The binder in this study, a nanobody, covered a patch of strands and loops on a phage head completion protein from Bacilli. That surface combined a run of glutamates, a group of aromatic and aliphatic side chains, and a largely polar loop.

Target sequence: MRTWIVFFKYKPIEGPEPGEEEEEELFGCWAKVDQVWSKDVELAKSNGTLTDVTITIRDPQGDYYPSNKDHITISAPQYQNVTFNVKHIQPDMQNKDFIKVIAEVMS

Starting nanobody: EVQLVESGGGVVQPGGSLRLSCVASRISVRRRVMAWYRQTPGNQRDWLATIMRKGSTYYADSVKGRFTVSRDNAKNTVYLQMNSLRPEDTALYYCRDELRHYWGQGTLVTVSS

Computed backbone of the complex, before any changes:
């Protein structure tokens, strides 16, 4: 099951106008999104991982490299109105064409 | 302050076509990732289509080939062209600024024989 996601960052608006930051899209792609399940609920609570998601995407290679400073929106219904922060990125050890992005809810 | 106003909904027969419009104020659609969603009673809103800042478009499998998202920067408007409509396309259709989570109020589409 796949859904559309968008990676983005915030950047200051340049120019004479005082203003809030502007979102700059970095990359859009199809993704499989899984909520992180933990055998140990107490450990998950202490690490703040109860709301984390694991996002599996095809490795963008040179087109984009995700950073832990980046943010994500997910088009699936359960994540509407939620922005995520990228926590870390790791290779998918089972499928080398893919990477896993661990992300947490941004308040 | 920011407003997204959808229009163009109505009653249409199966196989028919409609074009929905989303007029934005206080933001420029040119610089936004904009999307269309729909909702039936008792269900969550389903994503349909996204148009990226650079103009690339992406579609849910259920509507790919039938729906086309586009925008007109001069009119600050995003469109959803819906062709080959089916009864299951009956829903309230919403426009959204994807990254900032602004939503319109929706426009109703009814596909009924």
């Amino acid at each position: 099951m796949r859904t559309w996601i968008v990676f983005f960052k915030y950047k200051p608006i340049e120019g004479p106008e005082p203003g809030e930051e502007e979102e700059e899209e970095l990359f859009g792609c199809w993704a499989k999104v899984d909520q992180v399940w933990s055998k140990d609920v107490e450990l998950a609570k202490s690490n703040g991982t109860l709301t984390d998601v694991t996002i599996t995407i095809r490795d963008p290679q040179g087109d984009y490299y995700p950073s832990n400073k980046d943010h994500i929106t997910i088009s699936a219904p359960q994540y509407q109105n939620v922005t995520f922060n990228v926590k870390h990125i790791q290779p998918d050890m089972q499928n080398k064409d893919f990477i896993k992005v661990i992300a947490e809810v941004m308040s | 302050e920011v407003q997204l106003v959808e229009s163009g909904g109505g009653v249409v027969q199966p196989g028919g076509s409609l074009r929905l419009s989303c007029v934005a104020s206080r933001i420029s659609v040119r610089r936004r990732v904009m999307a269309w969603y729909r909702q039936t009673p008792g269900n969550q809103r389903d994503w349909l289509a996204t148009i990226m800042r650079k103009g690339s478009t992406y579609y849910a499998d259920s509507v790919k080939g039938r729906f086309t998202v586009s925008r007109d920067n001069a009119k600050n408007t995003v469109y959803l062209q819906m062709n080959s409509l089916r009864p299951e396309d009956t829903a309230l259709y919403y426009c959204r600024d994807e990254l900032r989570h602004y939503w319109g109020q929706g426009t109703l589409v009814t596909v009924s024989s």

All structures and outcomes here were computed, and none rests on a binding measurement. Residues are numbered sequentially along each chain, without an antibody numbering scheme.

At the start, the nanobody's R31 formed a salt bridge with target E22, while its R32 and R100 paired with target E23. Its L99 lay against target V6, F8, E23 and T73, and its framework covered target W4, W30 and the loop around Q80. Each variant was compared with the parent sequence, meaning the best design up to that point.

## Variant 1: R32N+E98S

R32N+E98S was predicted to enhance affinity. In CDR1, N32 gave up the arginine's salt bridge to target E23. In CDR3, E98 had hydrogen-bonded to target S75, whereas S98 only grazed target T73. Elsewhere, binder V33 gained contact with target V6 and binder Y37 bonded to the backbone of target S75, although several other hydrogen bonds disappeared.

Smaller side chains may have let the interface settle differently, but neither mutation can be credited alone. Both were carried forward.

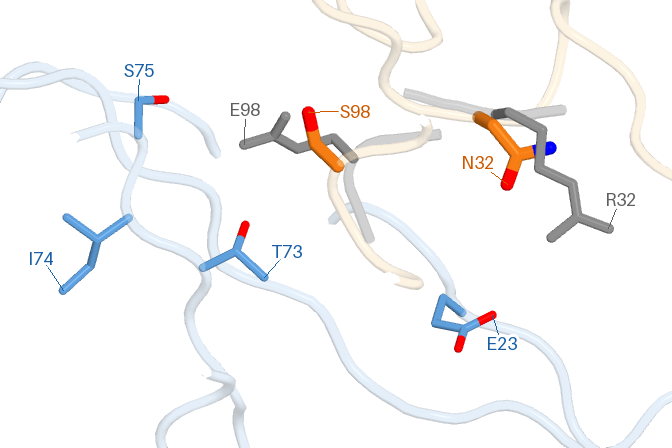
R32N and E98S near target E23, T73 and S75, with old side chains in gray, new ones in orange and target residues in blue. Dashes in these pictures mark polar contacts in a single prediction; some don't hold up in repeat predictions, and the text doesn't count them.

## Variant 2: L99H

The likely effect of L99H was much weaker binding. The CDR3 leucine had nestled against target V6, F8 and E23, and with histidine there the complex could not be modelled reliably. A polar, flat ring is probably a poor substitute for leucine on this largely greasy spot. L99 stayed.

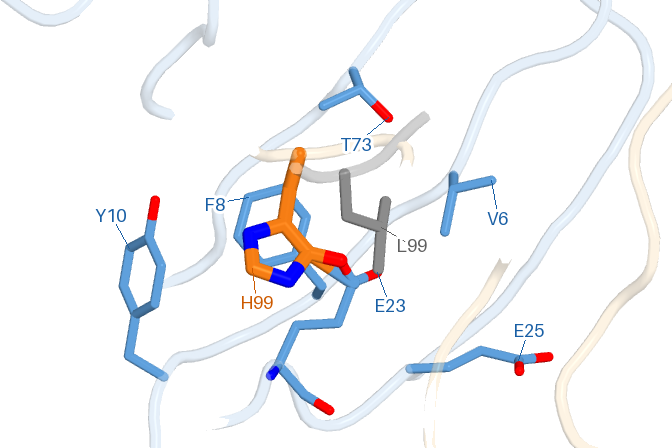
L99H beside target V6, F8, E23 and T73.

## Variant 3: V29F

If tested, V29F would be expected to come out ahead of the parent sequence. Neither valine nor phenylalanine at this CDR1 position made lasting contact with the target, so the contacts do not explain the gain. F29 joined the parent sequence.

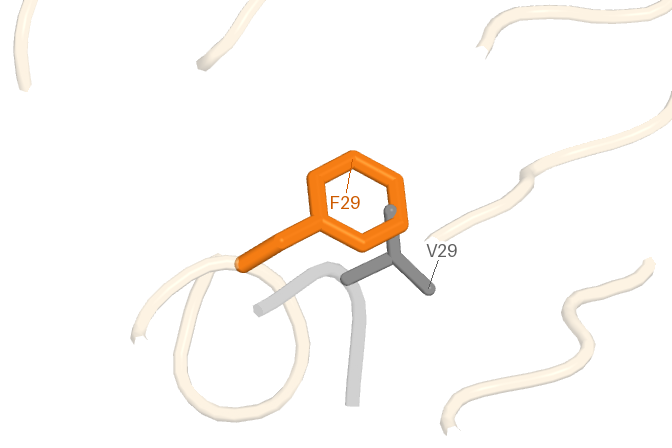
V29F, with no target residue near enough to be drawn.

## Variant 4: M52L+S98N

For M52L+S98N, the computed call was greatly weakened binding. M52 in CDR2 had stretched across target W4, V6 and E25, while S98 just brushed target T73. The variant had no dependable binding pose. Branched leucine may fit less well than flexible methionine, or asparagine may crowd position 98. Neither was kept.

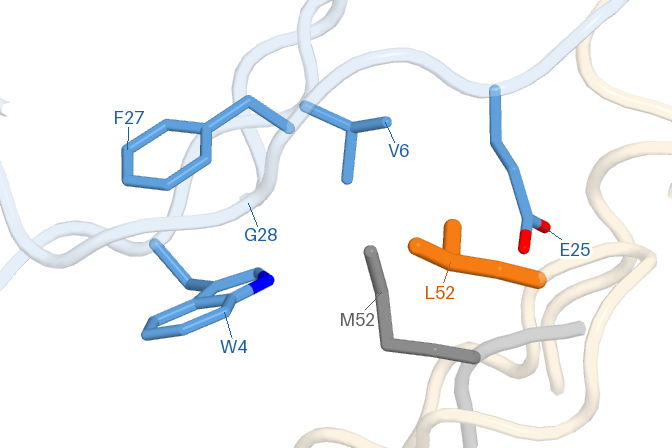
M52L among target W4, V6 and E25.

## Variant 5: R53H+H101L

Following R53H+H101L, predicted binding was sharply reduced. Position 53 kept its hydrogen bond to target E25, which uses the binder's backbone. Binder H101 had touched target T73, N81 and V82 and hydrogen-bonded to target T83 and the backbone of Q80. L101 instead rested on target P77.

Leucine's side chain cannot form hydrogen bonds, a plausible cause of the drop, although position 53 also lost its charge. The parent sequence stood.

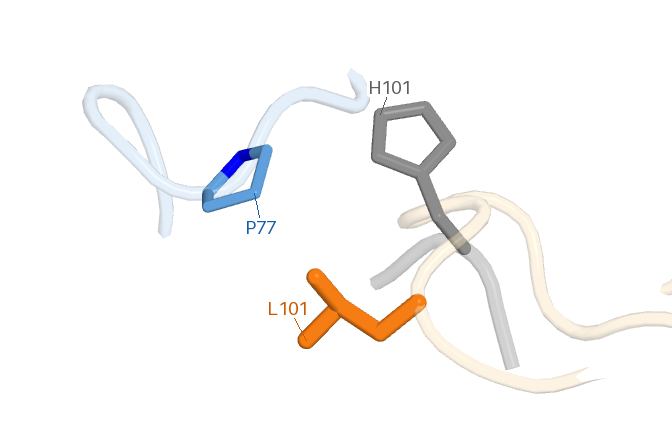
H101L near target P77, with the old binder laid onto the new pose.

## Variant 6: K54H+R96W

With K54H+R96W, modelled affinity fell steeply. Binder K54 had only skimmed target E25, but R96 had leaned on target Q80 and hydrogen-bonded to its backbone. No convincing pose emerged for the variant. A rigid tryptophan replacing the more engaged residue is the likelier problem, though the pair cannot be separated. Both were dropped.

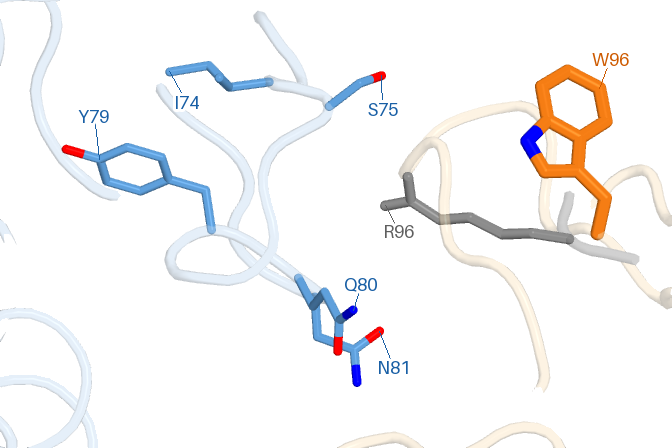
R96W beside target S75, Q80 and N81.

## Variant 7: T50N+Y59H

T50N+Y59H was predicted to be about neutral for affinity. N50 sat against target W4 as threonine had, and H59 stayed at the fringe of target W30, like the tyrosine before it. Binder R30 gained contact with target E22 and E24 but came near the like-charged target K11, and binder V33 lost touch with target E25. These shifts may have roughly cancelled, and the parent sequence was retained.

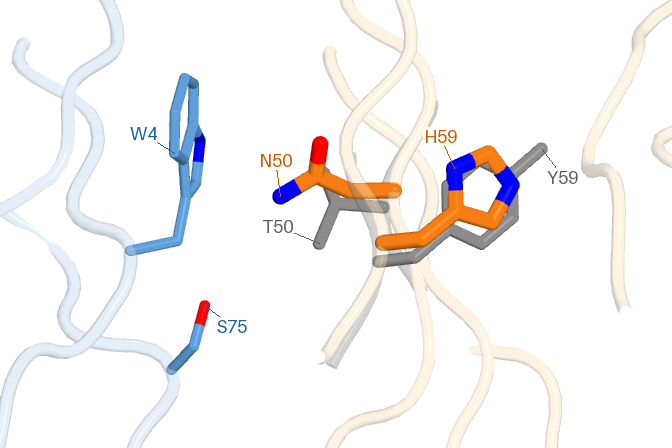
T50N and Y59H with target W4 and S75.

## Variant 8: Y58K+R100H

Y58K+R100H was expected to make binding far weaker. Binder Y58 had rested on target W4, and R100 had lain along target E23 in a salt bridge. The variant adopted a different pose, with K58 against target P18 and H100 hardly reaching E23. Losing an aromatic contact and a charge pair together probably undermined the original arrangement. Neither mutation was kept.

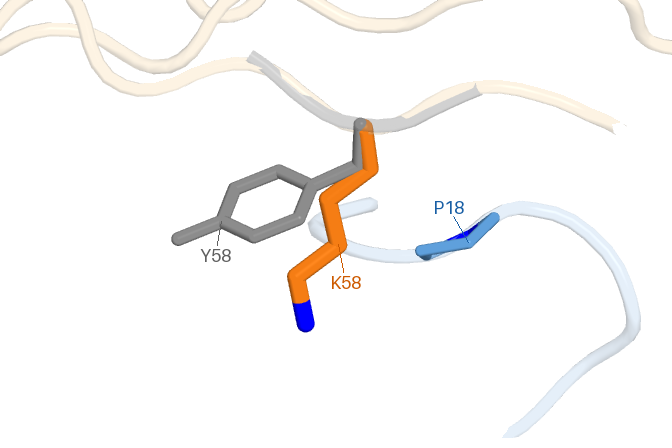
Y58K near target P18, with the old binder laid onto the new pose.

## Variant 9: R53L+R100V

In a test, R53L+R100V should fall well behind the parent sequence, according to the prediction. The two arginines had supplied a backbone hydrogen bond to target E25 and the salt bridge to target E23, and the variant could not be placed with any certainty. Trading two positive charges for hydrocarbon probably suited this acidic strand poorly. Both arginines stayed.

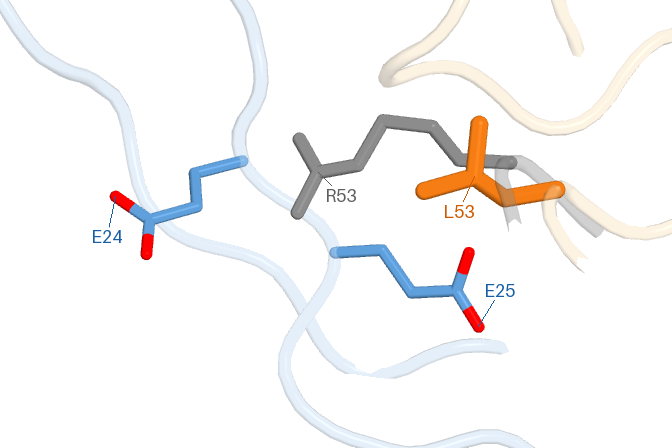
R53L beside target E24 and E25.

## Variant 10: R53K+L99Q

The computed verdict on R53K+L99Q was much weaker binding. No trustworthy pose remained to show R53's bond to target E25 or L99's contacts with target V6, F8, E23 and T73. Lysine preserved the charge at 53, while glutamine put a polar group on the hydrophobic spot. Given the L99H result, position 99 was the stronger suspect. The variant was set aside.

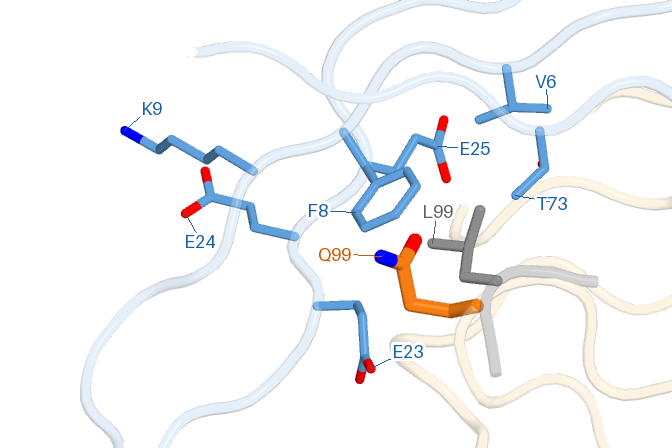
L99Q near target V6, F8, E23 and T73, with the variant laid onto the earlier design's pose.

## Variant 11: L99I+R100Y

After L99I+R100Y, modelled binding dropped a long way. I99 still touched target F8 and E23 but no longer reached V6 or T73. Y100 offered target E23 a hydrogen bond in place of the salt bridge. Leucine's shape may matter as well as its greasiness, although the lost charge could also account for the result. The parent sequence was unchanged.

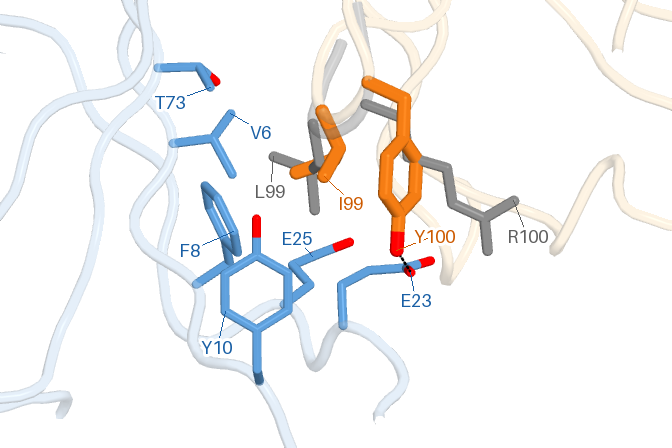
L99I and R100Y with target V6, F8, E23 and T73.

## Variant 12: R100H+H101I

With R100H+H101I in place, predicted affinity declined heavily. H100 lay against target E23 and hydrogen-bonded to it, but histidine is mostly uncharged at neutral pH and the salt bridge was gone. I101 kept only the contact with target N81, losing the bonds to Q80 and T83. Either loss could have been costly, and neither mutation went forward.

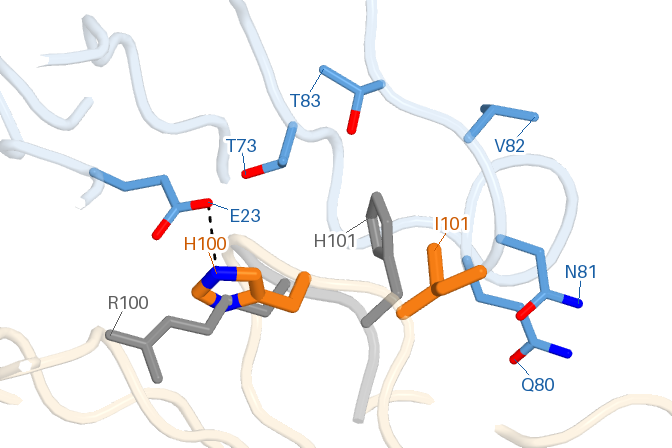
R100H and H101I with target E23, Q80, N81 and T83.

## Variant 13: R53K+H101V

R53K+H101V was predicted to reduce affinity. K53 retained both the positive charge and the backbone bond to target E25. V101 touched only target N81, without histidine's hydrogen bonds. Because the change at 53 was conservative, this pointed toward H101 as the important residue, without proving it. The parent sequence stayed.

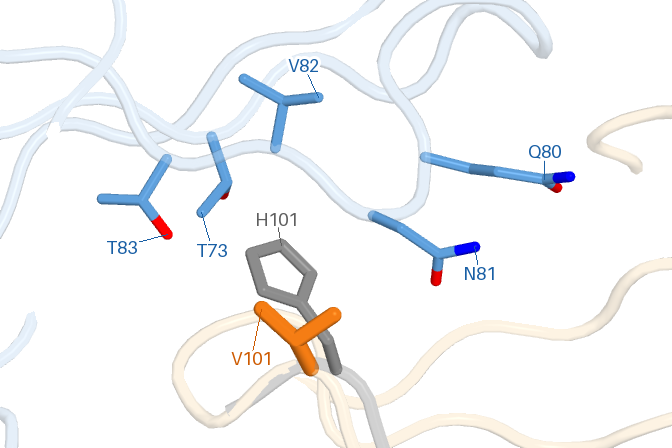
H101V beside target Q80, N81, V82 and T83.

## Variant 14: R31Q

R31Q was expected to leave binding about as strong as before. The CDR1 arginine had formed a salt bridge with target E22, and glutamine made no persistent contact. That charge pair evidently added little, perhaps because water competes well for it. R31 was retained.

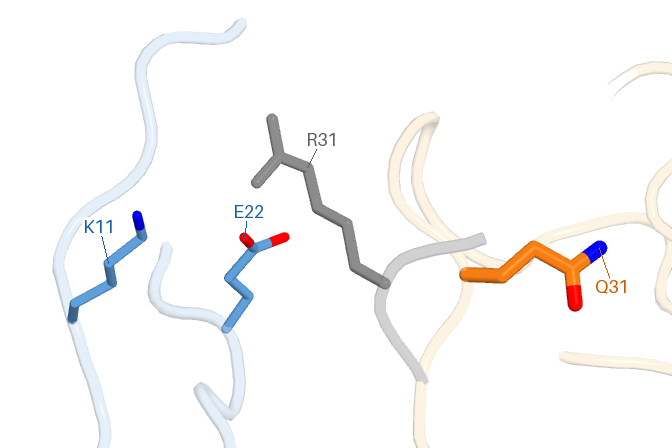
R31Q near target K11 and E22.

## Variant 15: R53L+H101I

If tested, R53L+H101I would be expected to trail the parent sequence by a wide margin. L53 kept the backbone bond to target E25 but carried no charge. I101 touched target N81 and V82 without bonding to Q80 or T83. Nonpolar contact again seemed unable to replace histidine's hydrogen bonds, and the lost charge may have added to the cost. Both were discarded.

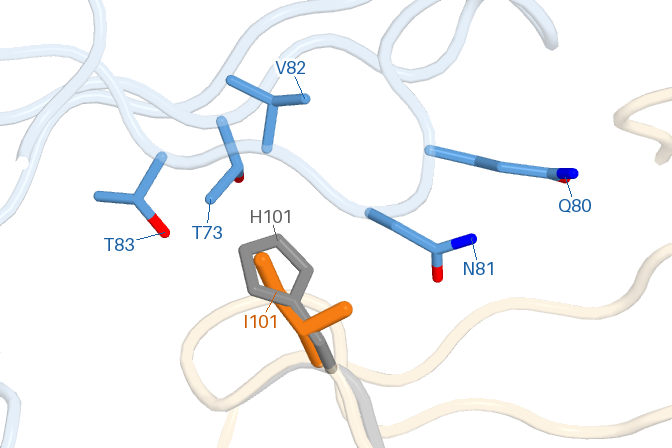
H101I beside target Q80, N81, V82 and T83.

## Variant 16: I27K+V33A

For I27K+V33A, the computed call was improved binding. Binder position 27 had no stable target contact before or after. V33 had pressed against target V6 and E25, whereas A33 hydrogen-bonded to E25 through its backbone. Binder N32 gained a bond to the backbone of target E23, Y58 reached target W30 and L99 reached target E25, while H101 lost contact with target T73.

Alanine may have let CDR1 approach the acidic strand more closely, and lysine may have added general electrostatic attraction, but neither was tried alone. Both were carried forward.

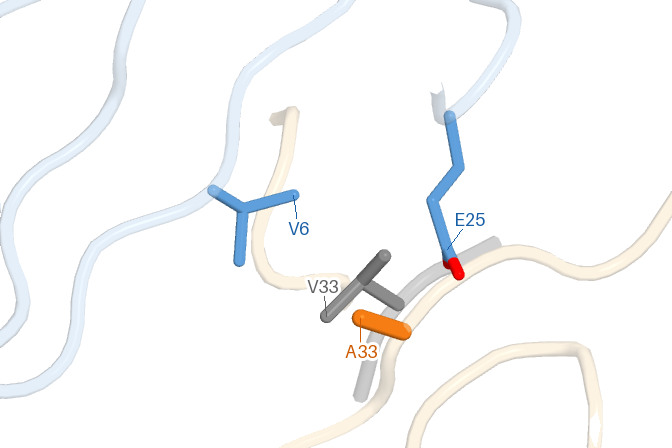
V33A next to target V6 and E25.

## The final design

The best design overall was variant 16, carrying I27K+V29F+R32N+V33A+E98S. Its interface was modelled with confidence, and it was predicted to bind far better than the starting nanobody.

Final nanobody: EVQLVESGGGVVQPGGSLRLSCVASRKSFRRNAMAWYRQTPGNQRDWLATIMRKGSTYYADSVKGRFTVSRDNAKNTVYLQMNSLRPEDTALYYCRDSLRHYWGQGTLVTVSS

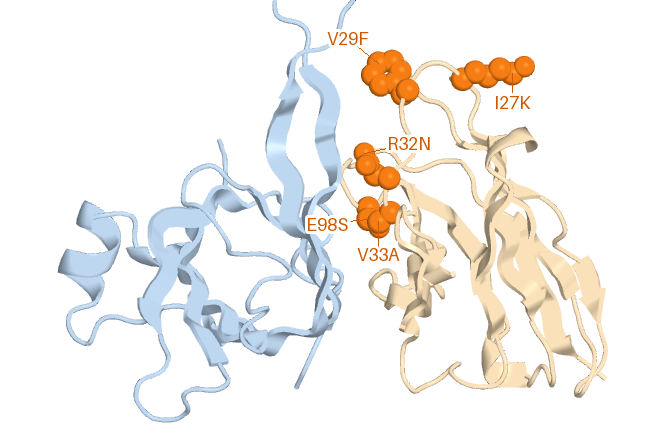
The whole final complex, with the target in pale blue, the binder in pale orange and side chains that differ from the start as orange spheres.

## What this target wants

The predictions favored three CDR3 residues as the core of the interface: leucine at 99 against target V6 and F8, arginine at 100 paired with target E23, and histidine at 101 hydrogen-bonded to target Q80 and T83. Only position 99 was changed in isolation, so the case for the other two rests on paired mutations.

Similar paired evidence favored keeping binder M52 and Y58 over target W4, R53 beside target E25, and R96 at target Q80. The framework's W47 covered target W4 and W30, and W103 met target Q80 and N81, but neither was varied. Smaller side chains at binder positions 32, 33 and 98 accompanied predicted gains and ended up in hydrogen bonds involving backbone atoms. F29 helped for reasons the contacts did not reveal.

The predictions argued against a polar residue at 99, an aliphatic one at 101, and removing the charge at 100. Not every salt bridge to the acidic strand was needed, since those from R31 and R32 could go without a net predicted loss.